# Mutating a minibinder against a metal-sulfur cluster biosynthetic enzyme

The target is a metal-sulfur cluster biosynthetic enzyme from Lactobacillaceae.

Target sequence: MDESQHNRIMAVLTTVIDPELRLDVVNLGFINQVTFDQSGLLVIKLDSATMGCPISAIIEALVKEALAVLPEVVSVRVEHVWQPQWAINHMSPFARMSLGLY

Starting binder: QRERERERERERERTIRLGIRVARQKYRSGIISERTMREYLERFKHGNPHAVLLDLLRKIRAAQ

Computed backbone of the complex, before any changes:
């Protein structure tokens, strides 16, 4: 996956908002890994262990819907991962300031 | 491996300290009750402090 493709995918993911925290999943640090292969399969590794249910299922659905706008993407798979574990330093400075964690 | 383990432990400790500070601040400002604050202080002693902190943030956001 080239840097241009990666940037476009991340820009789309930045439009996905956690409905309780009201911040995007990228700034919250919930996107563990993004891979895109030659078959057009886009895999999103989502840090679901710390999100909890039902938020992780909601975020999965929103991620799949948002990424459908990318014409080069044939299919999207969301994988719910437990490691590396989410921690506060995964949040961007913007997200930390927005939540009062400075 | 040993270095990574030490780093995770320091991160855990920082997360616990931050969570306790936030819970107390929000109690003092009236956002959460004393009972709620005490529950989170106890939860930080057990389990996954990262998940507890995130849950506390969701609780605070819901009250605002």
């Amino acid at each position: 996956m080239d840097e241009s493709q990666h940037n476009r995918i991340m820009a789309v993911l930045t439009t996905v908002i956690d409905p309780e925290l009201r911040l995007d999943v990228v700034n919250l640090g919930f996107i563990n890994q993004v891979t895109f292969d030659q078959s057009g399969l886009l895999v999103i590794k989502l840090d679901s262990a710390t999100m909890g249910c039902p938020i992780s299922a909601i975020i999965e659905a929103l991620v799949k819907e948002a990424l459908a706008v990318l014409p080069e993407v044939v299919s999207v798979r969301v994988e719910h991962v437990w490691q590396p574990q989410w921690a506060i330093n995964h949040m961007s400075p913007f997200a930390r300031m927005s939540l009062g964690l400075y | 491996q040993r270095e990574r383990e030490r780093e995770r432990e320091r991160e855990r400790e920082r997360t616990i300290r931050l969570g306790i500070r936030v819970a107390r601040q929000k109690y003092r400002s009236g956002i959460i009750s004393e009972r709620t604050m005490r529950e989170y202080l106890e939860r930080f002693k057990h389990g996954n402090p990262h998940a507890v902190l995130l849950d506390l943030l969701r609780k605070i956001r819901a009250a605002q």

All structures and binding effects here are computed, not measured.

## Step 1: Gln1Pro and Thr15Asp

Should Gln1Pro with Thr15Asp be avoided? No, the pair boosts predicted binding and becomes the parent sequence. In binder helix 1, Thr15 only grazes target Ile88, whereas Asp15 packs against it and hydrogen-bonds to its backbone. Position 1 makes no lasting contact either way, so Asp15 is the likelier contributor.

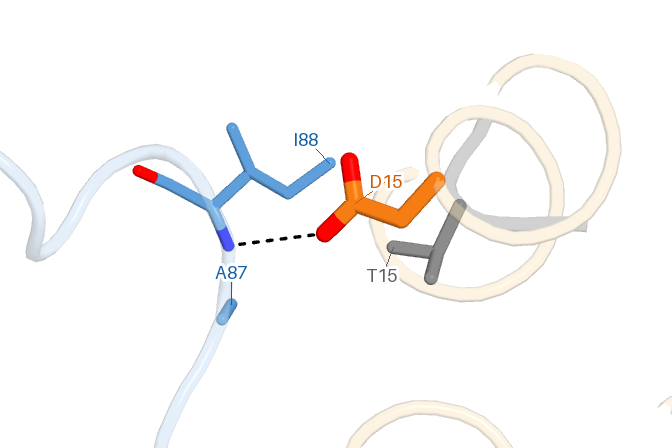
Thr15Asp beside target Ala87 and Ile88, with the old side chain gray, the new one orange and target residues blue. Only one of the repeated predictions is pictured each time, with dashes for its possible hydrogen bonds; a bond that most other predictions lack is treated as absent in the text.

## Step 2: Asn48Asp and Leu57Phe

After Asn48Asp and Leu57Phe, does the binder hold the target more or less avidly? Much less avidly, the prediction suggests, and no reliable pose emerges. In the parent, helix 3 residue Leu57 rests on target Leu99 and Leu101, while loop residue Asn48 makes only glancing contacts. Either the bulkier ring or the new charge could be responsible.

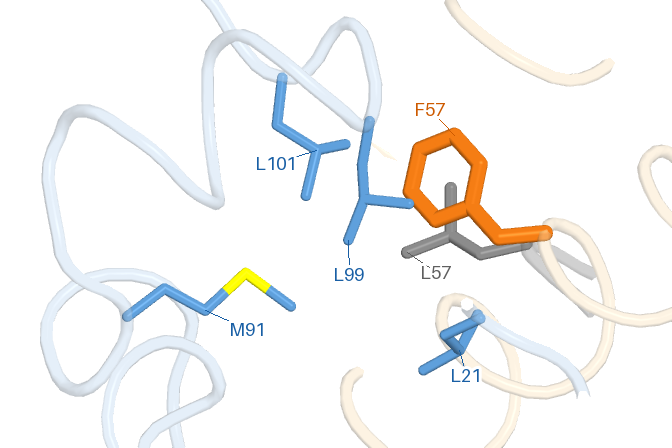
Leu57Phe laid onto the parent's pose, near target Leu21, Leu99 and Leu101.

## Step 3: Asp15Leu and Leu53Phe

Do Asp15Leu and Leu53Phe improve, impair or maintain binding? They likely impair it severely. Leu15 loses the hydrogen bond and packing with target Ile88. In helix 3, Phe53 keeps leucine's contact with Ile88 and adds target Leu101, but the pose shifts and binder Leu18 loses both of those partners.

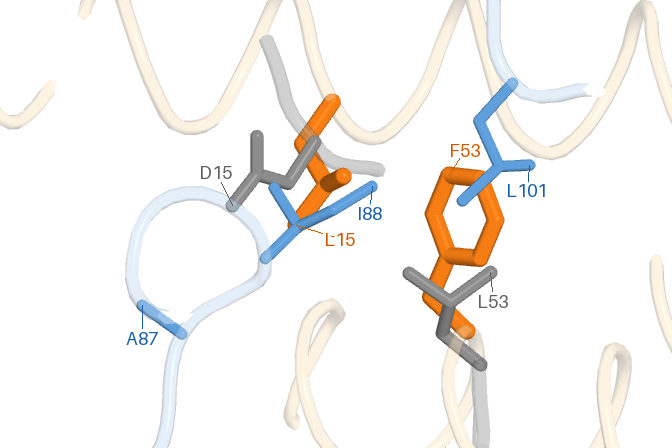
Leu53Phe and Asp15Leu with target Ala87, Ile88 and Leu101.

## Step 4: Glu11Leu and Leu54Trp

Does Glu11Leu with Leu54Trp at least match the parent sequence? No, it is predicted to fall far short, and its placement is uncertain. Leucine cannot make the hydrogen bond from binder Glu11 to target Asn89. Tryptophan may also crowd the site where helix 3 residue Leu54 meets target Phe30, Thr50 and Trp86.

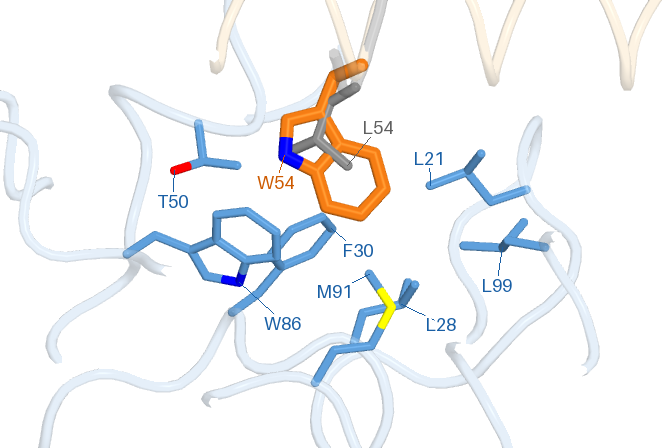
Leu54Trp among target residues including Phe30, Thr50 and Trp86.

## Step 5: Ala51Gly

Is Ala51Gly predicted to be the better binder? No, it is comparable, and the parent stays. This helix 3 alanine only brushes target Ala49 and Thr50, and glycine still brushes Thr50, so the methyl group seems to contribute little.

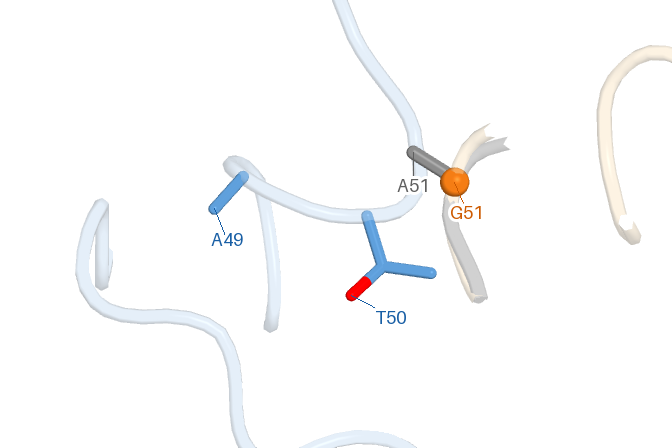
Ala51Gly beside target Ala49 and Thr50.

## Step 6: Leu18Tyr and Leu54Gln

Should Leu18Tyr with Leu54Gln be avoided? Yes, predicted binding drops sharply, leaving no dependable pose. In the parent, helix 1 residue Leu18 packs against target Ile88 and Leu101, and Leu54 occupies a largely nonpolar site. Both mutations bring polar groups to oily surfaces, though their effects cannot be separated.

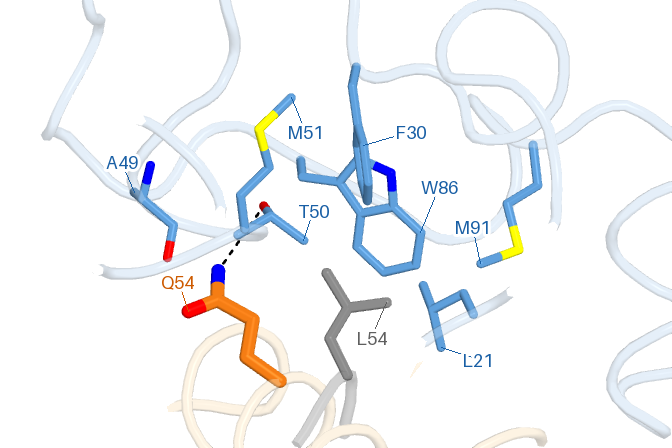
Leu54Gln among target residues including Phe30, Thr50 and Trp86.

## Step 7: Asp15Pro

Does Asp15Pro make binding more or less avid? Less avid, according to the model. Proline loses aspartate's hold on target Ile88, and binder Glu11 loses its hydrogen bond to target Asn89. Lacking a backbone NH, proline may also distort helix 1.

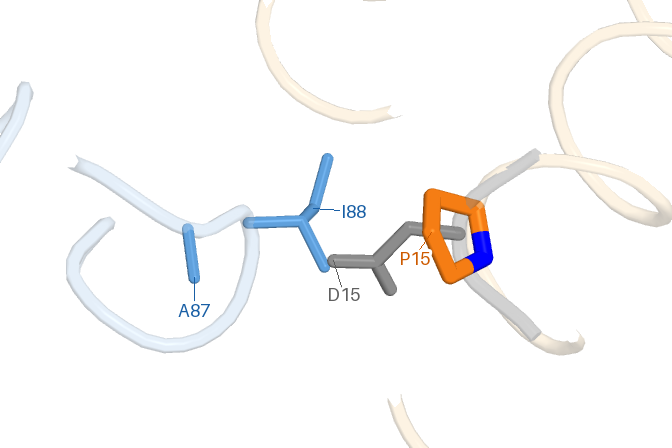
Asp15Pro beside target Ala87 and Ile88.

## Step 8: Leu54Trp

What is Leu54Trp alone likely to do to binding? It likely impairs it greatly. Tryptophan keeps leucine's partners and adds target Leu21, Leu28 and Met91, yet binder Glu11 and Asp15 lose their hydrogen bonds. The large ring may fit only by displacing helix 1, so touching more residues need not help.

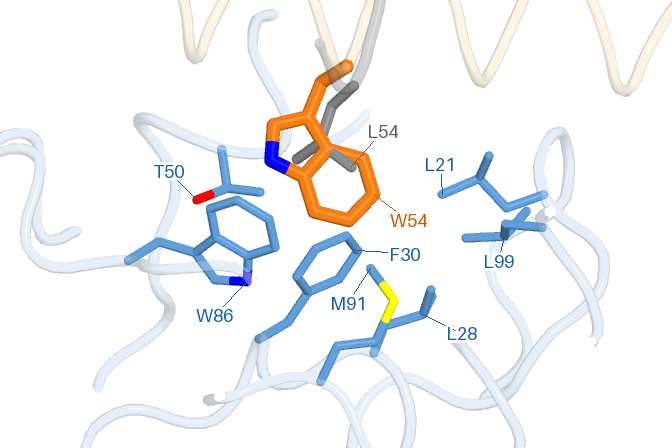
Leu54Trp with target residues including Leu21, Leu28, Phe30, Trp86 and Met91.

## Step 9: Arg58Lys

Is Arg58Lys at least as good as the parent sequence? No, the prediction puts it far behind. From helix 3, Arg58 forms salt bridges with target Asp18 and Glu20. Lysine keeps only the Glu20 bridge, although it gains a hydrogen bond to the backbone of target Met51. Arginine's broad guanidinium group probably spans the two acids better.

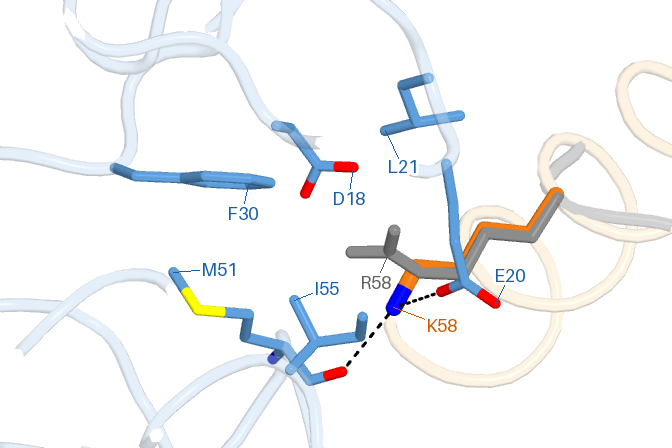
Arg58Lys with target residues including Asp18, Glu20 and Met51.

## Step 10: Val22Trp and Arg61Phe

Do Val22Trp and Arg61Phe give a better predicted binder? No, a far worse one. Where Val22 hardly reaches the target, Trp22 packs against target Leu101 and hydrogen-bonds to the backbone of Leu99 and Gly100. Phe61, in helix 3, escapes the like charge of target Arg22 but gives up hydrogen bonds to target Leu21 and Ser98. These mixed changes do not identify a cause.

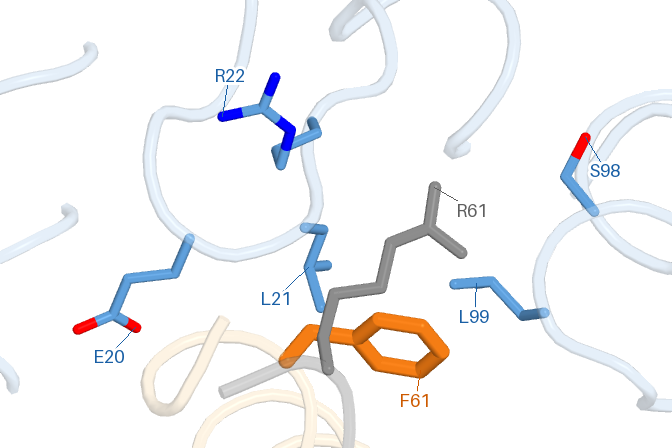
Arg61Phe near target Leu21, Arg22, Ser98 and Leu99.

## Step 11: His50Leu and Ala51Ser

Should His50Leu with Ala51Ser be avoided? Yes, predicted binding falls. In helix 3, Leu50 still packs against target Trp86 and Ala87 but lacks histidine's hydrogen bond to the Trp86 backbone. Ser51 gains one to the backbone of target Ala49. Binder Glu11 and Asp15 also lose their hydrogen bonds, which may explain the decline.

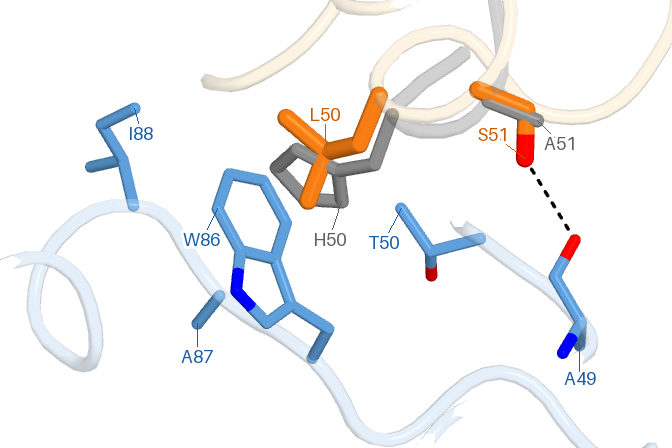
His50Leu and Ala51Ser with target residues including Ala49, Trp86 and Ala87.

## Step 12: Ala51Gln

After Ala51Gln, is binding more or less avid? Apparently neither, as the prediction is about level, and the parent stays. Glutamine packs against target Thr50, which alanine only skims, to no evident benefit. Together with the glycine result, this suggests a tolerant position.

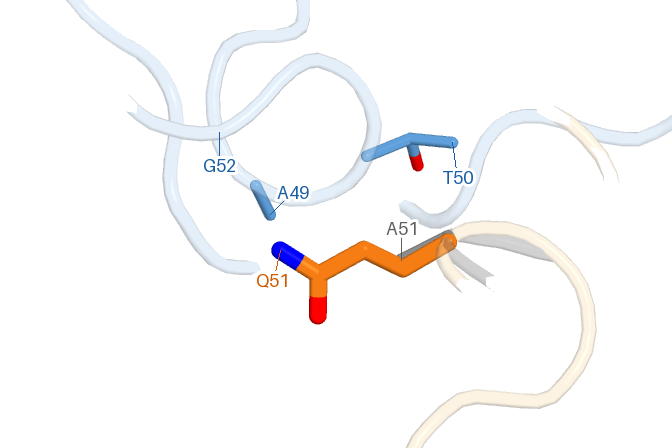
Ala51Gln beside target Ala49, Thr50 and Gly52.

## Step 13: His50Ala

Does His50Ala improve, impair or maintain binding? It likely improves it, and the variant becomes the parent sequence. Alanine gives up the hydrogen bond to the backbone of target Trp86 but packs against Trp86, Ala87 and now Ile88. Binder Asn48 bonds to that backbone instead, and binder Leu53 reaches target Leu101. A small side chain may let the surfaces settle closer.

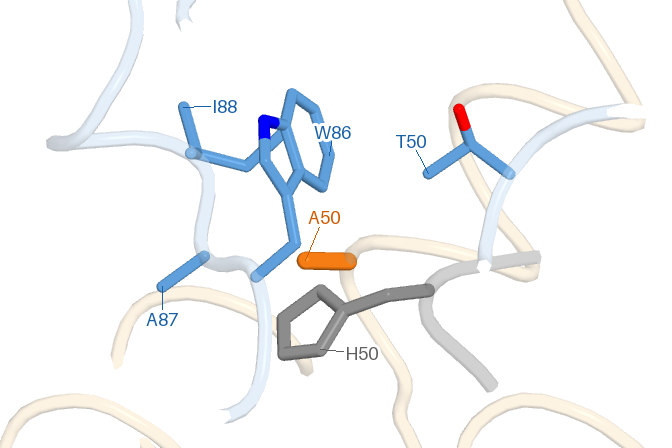
His50Ala with target Thr50, Trp86, Ala87 and Ile88.

## Step 14: Asn48Asp and Ala51Pro

Does Asn48Asp with Ala51Pro keep up with the new parent? No, it is expected to fall well short. Asp48 hydrogen-bonds to target Gln85 but loses the bond to the Trp86 backbone, perhaps because it lacks asparagine's amide donor. Pro51 has only slight contact with target Thr50 and may disturb helix 3, where binder Ala50 loses target Ala87 and Ile88.

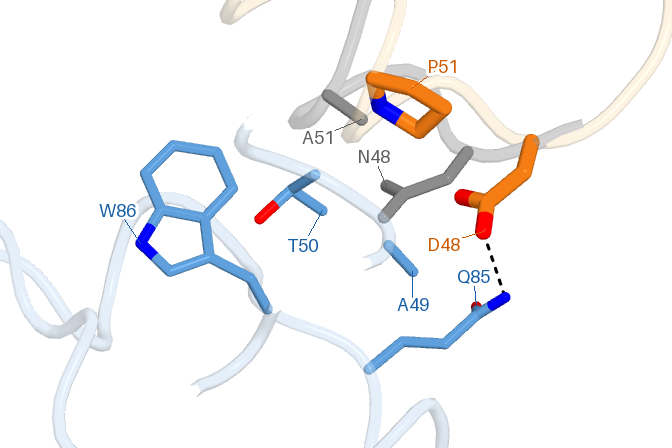
Asn48Asp and Ala51Pro with target Ala49, Thr50, Gln85 and Trp86.

## Step 15: Ile16Arg and Arg61Lys

Do Ile16Arg and Arg61Lys give a better predicted binder? Yes, and both are carried forward. Helix 1 position 16 has no persistent target contact before or after. Lys61 loses arginine's hydrogen bonds to the backbone of target Leu21 and Ser98 and lies near the like charge of target Arg22. The contacts do not explain the gain, and neither mutation is tested alone.

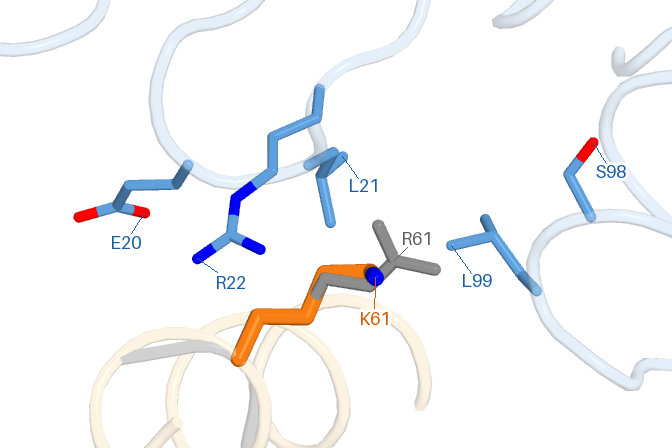
Arg61Lys near target Leu21, Arg22, Ser98 and Leu99.

## Step 16: Asp15Thr

Should Asp15Thr be avoided? Yes, predicted binding drops steeply. Threonine loses the backbone hydrogen bond to target Ile88 and only grazes Ala87 and Ile88, while binder Asn48 loses its hold on target Gln85 and Trp86. This lone reversal supports the inference that aspartate helped in step 1.

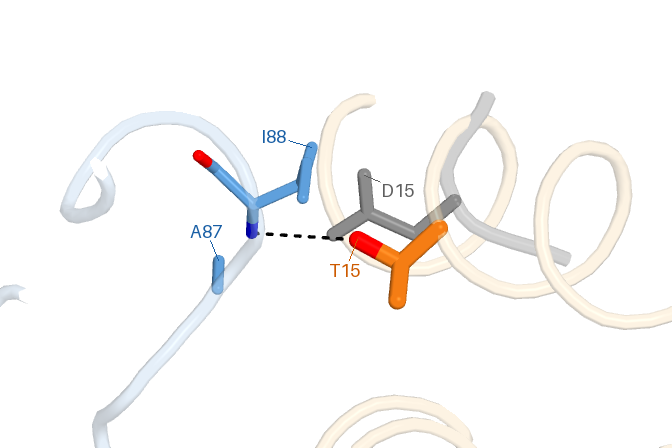
Asp15Thr beside target Ala87 and Ile88.

## Step 17: Asn48Gln and Leu54Thr

After Asn48Gln and Leu54Thr, is binding more or less avid? Much less avid in the model, with no credible pose. The longer glutamine may miss asparagine's bond to the backbone of target Trp86. Threonine may be too short and polar to replace leucine against target Leu21, Phe30, Thr50 and Trp86.

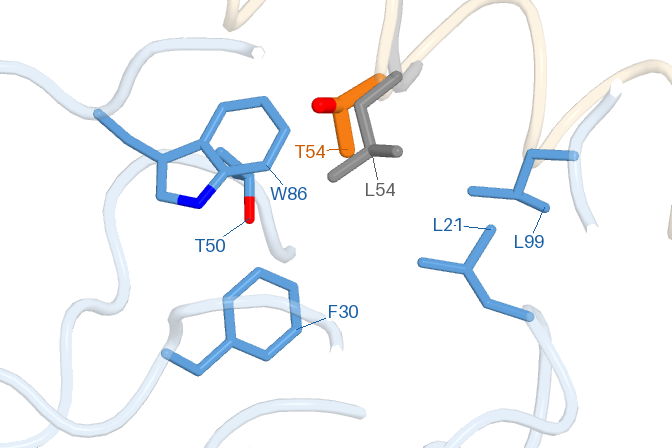
Leu54Thr laid onto the parent's pose, near target Leu21, Phe30, Thr50 and Trp86.

## What this target wants from a binder

The best design comes from step 15 and carries Gln1Pro, Thr15Asp, Ile16Arg, His50Ala and Arg61Lys. It is predicted to bind far better than the starting binder, and its interface is modelled with confidence.

Final binder: PRERERERERERERDRRLGIRVARQKYRSGIISERTMREYLERFKHGNPAAVLLDLLRKIKAAQ

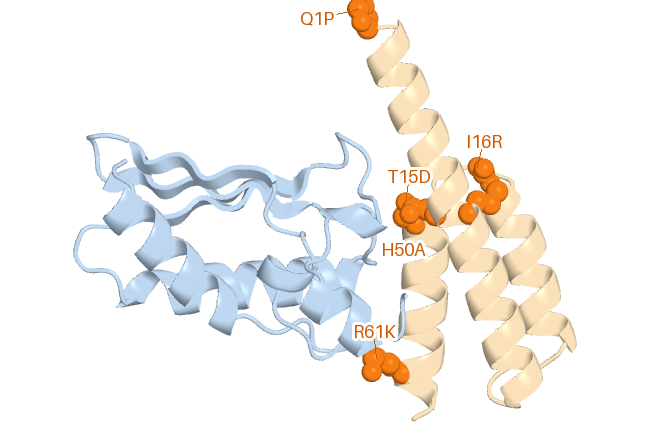
The final complex, with the target pale blue, the binder pale orange and side chains that differ from the start as orange spheres.

The predictions favor a nonpolar core of leucines. Binder Leu54 sits against target Leu21, Phe30, Thr50 and Trp86, while binder Leu18, Leu53 and Leu57 cover target Ile88, Leu99 and Leu101. Only position 54 is tested alone, so the case for the others is less direct.

Around that core, they favor aspartate at binder position 15 for the backbone of target Ile88, arginine at 58 for target Asp18 and Glu20, and a small alanine at 50 against target Trp86, Ala87 and Ile88. Binder Glu11 and Asn48 add hydrogen bonds to target Asn89 and Trp86, and binder Arg21 bonds to the backbone of target Tyr102. Binder position 51 tolerates glycine or glutamine.

They disfavor tryptophan at binder position 54, lysine at 58, and threonine or proline at 15. Every variant that puts an aromatic or polar side chain in place of a core leucine fares far worse in the predictions, even when it adds contacts.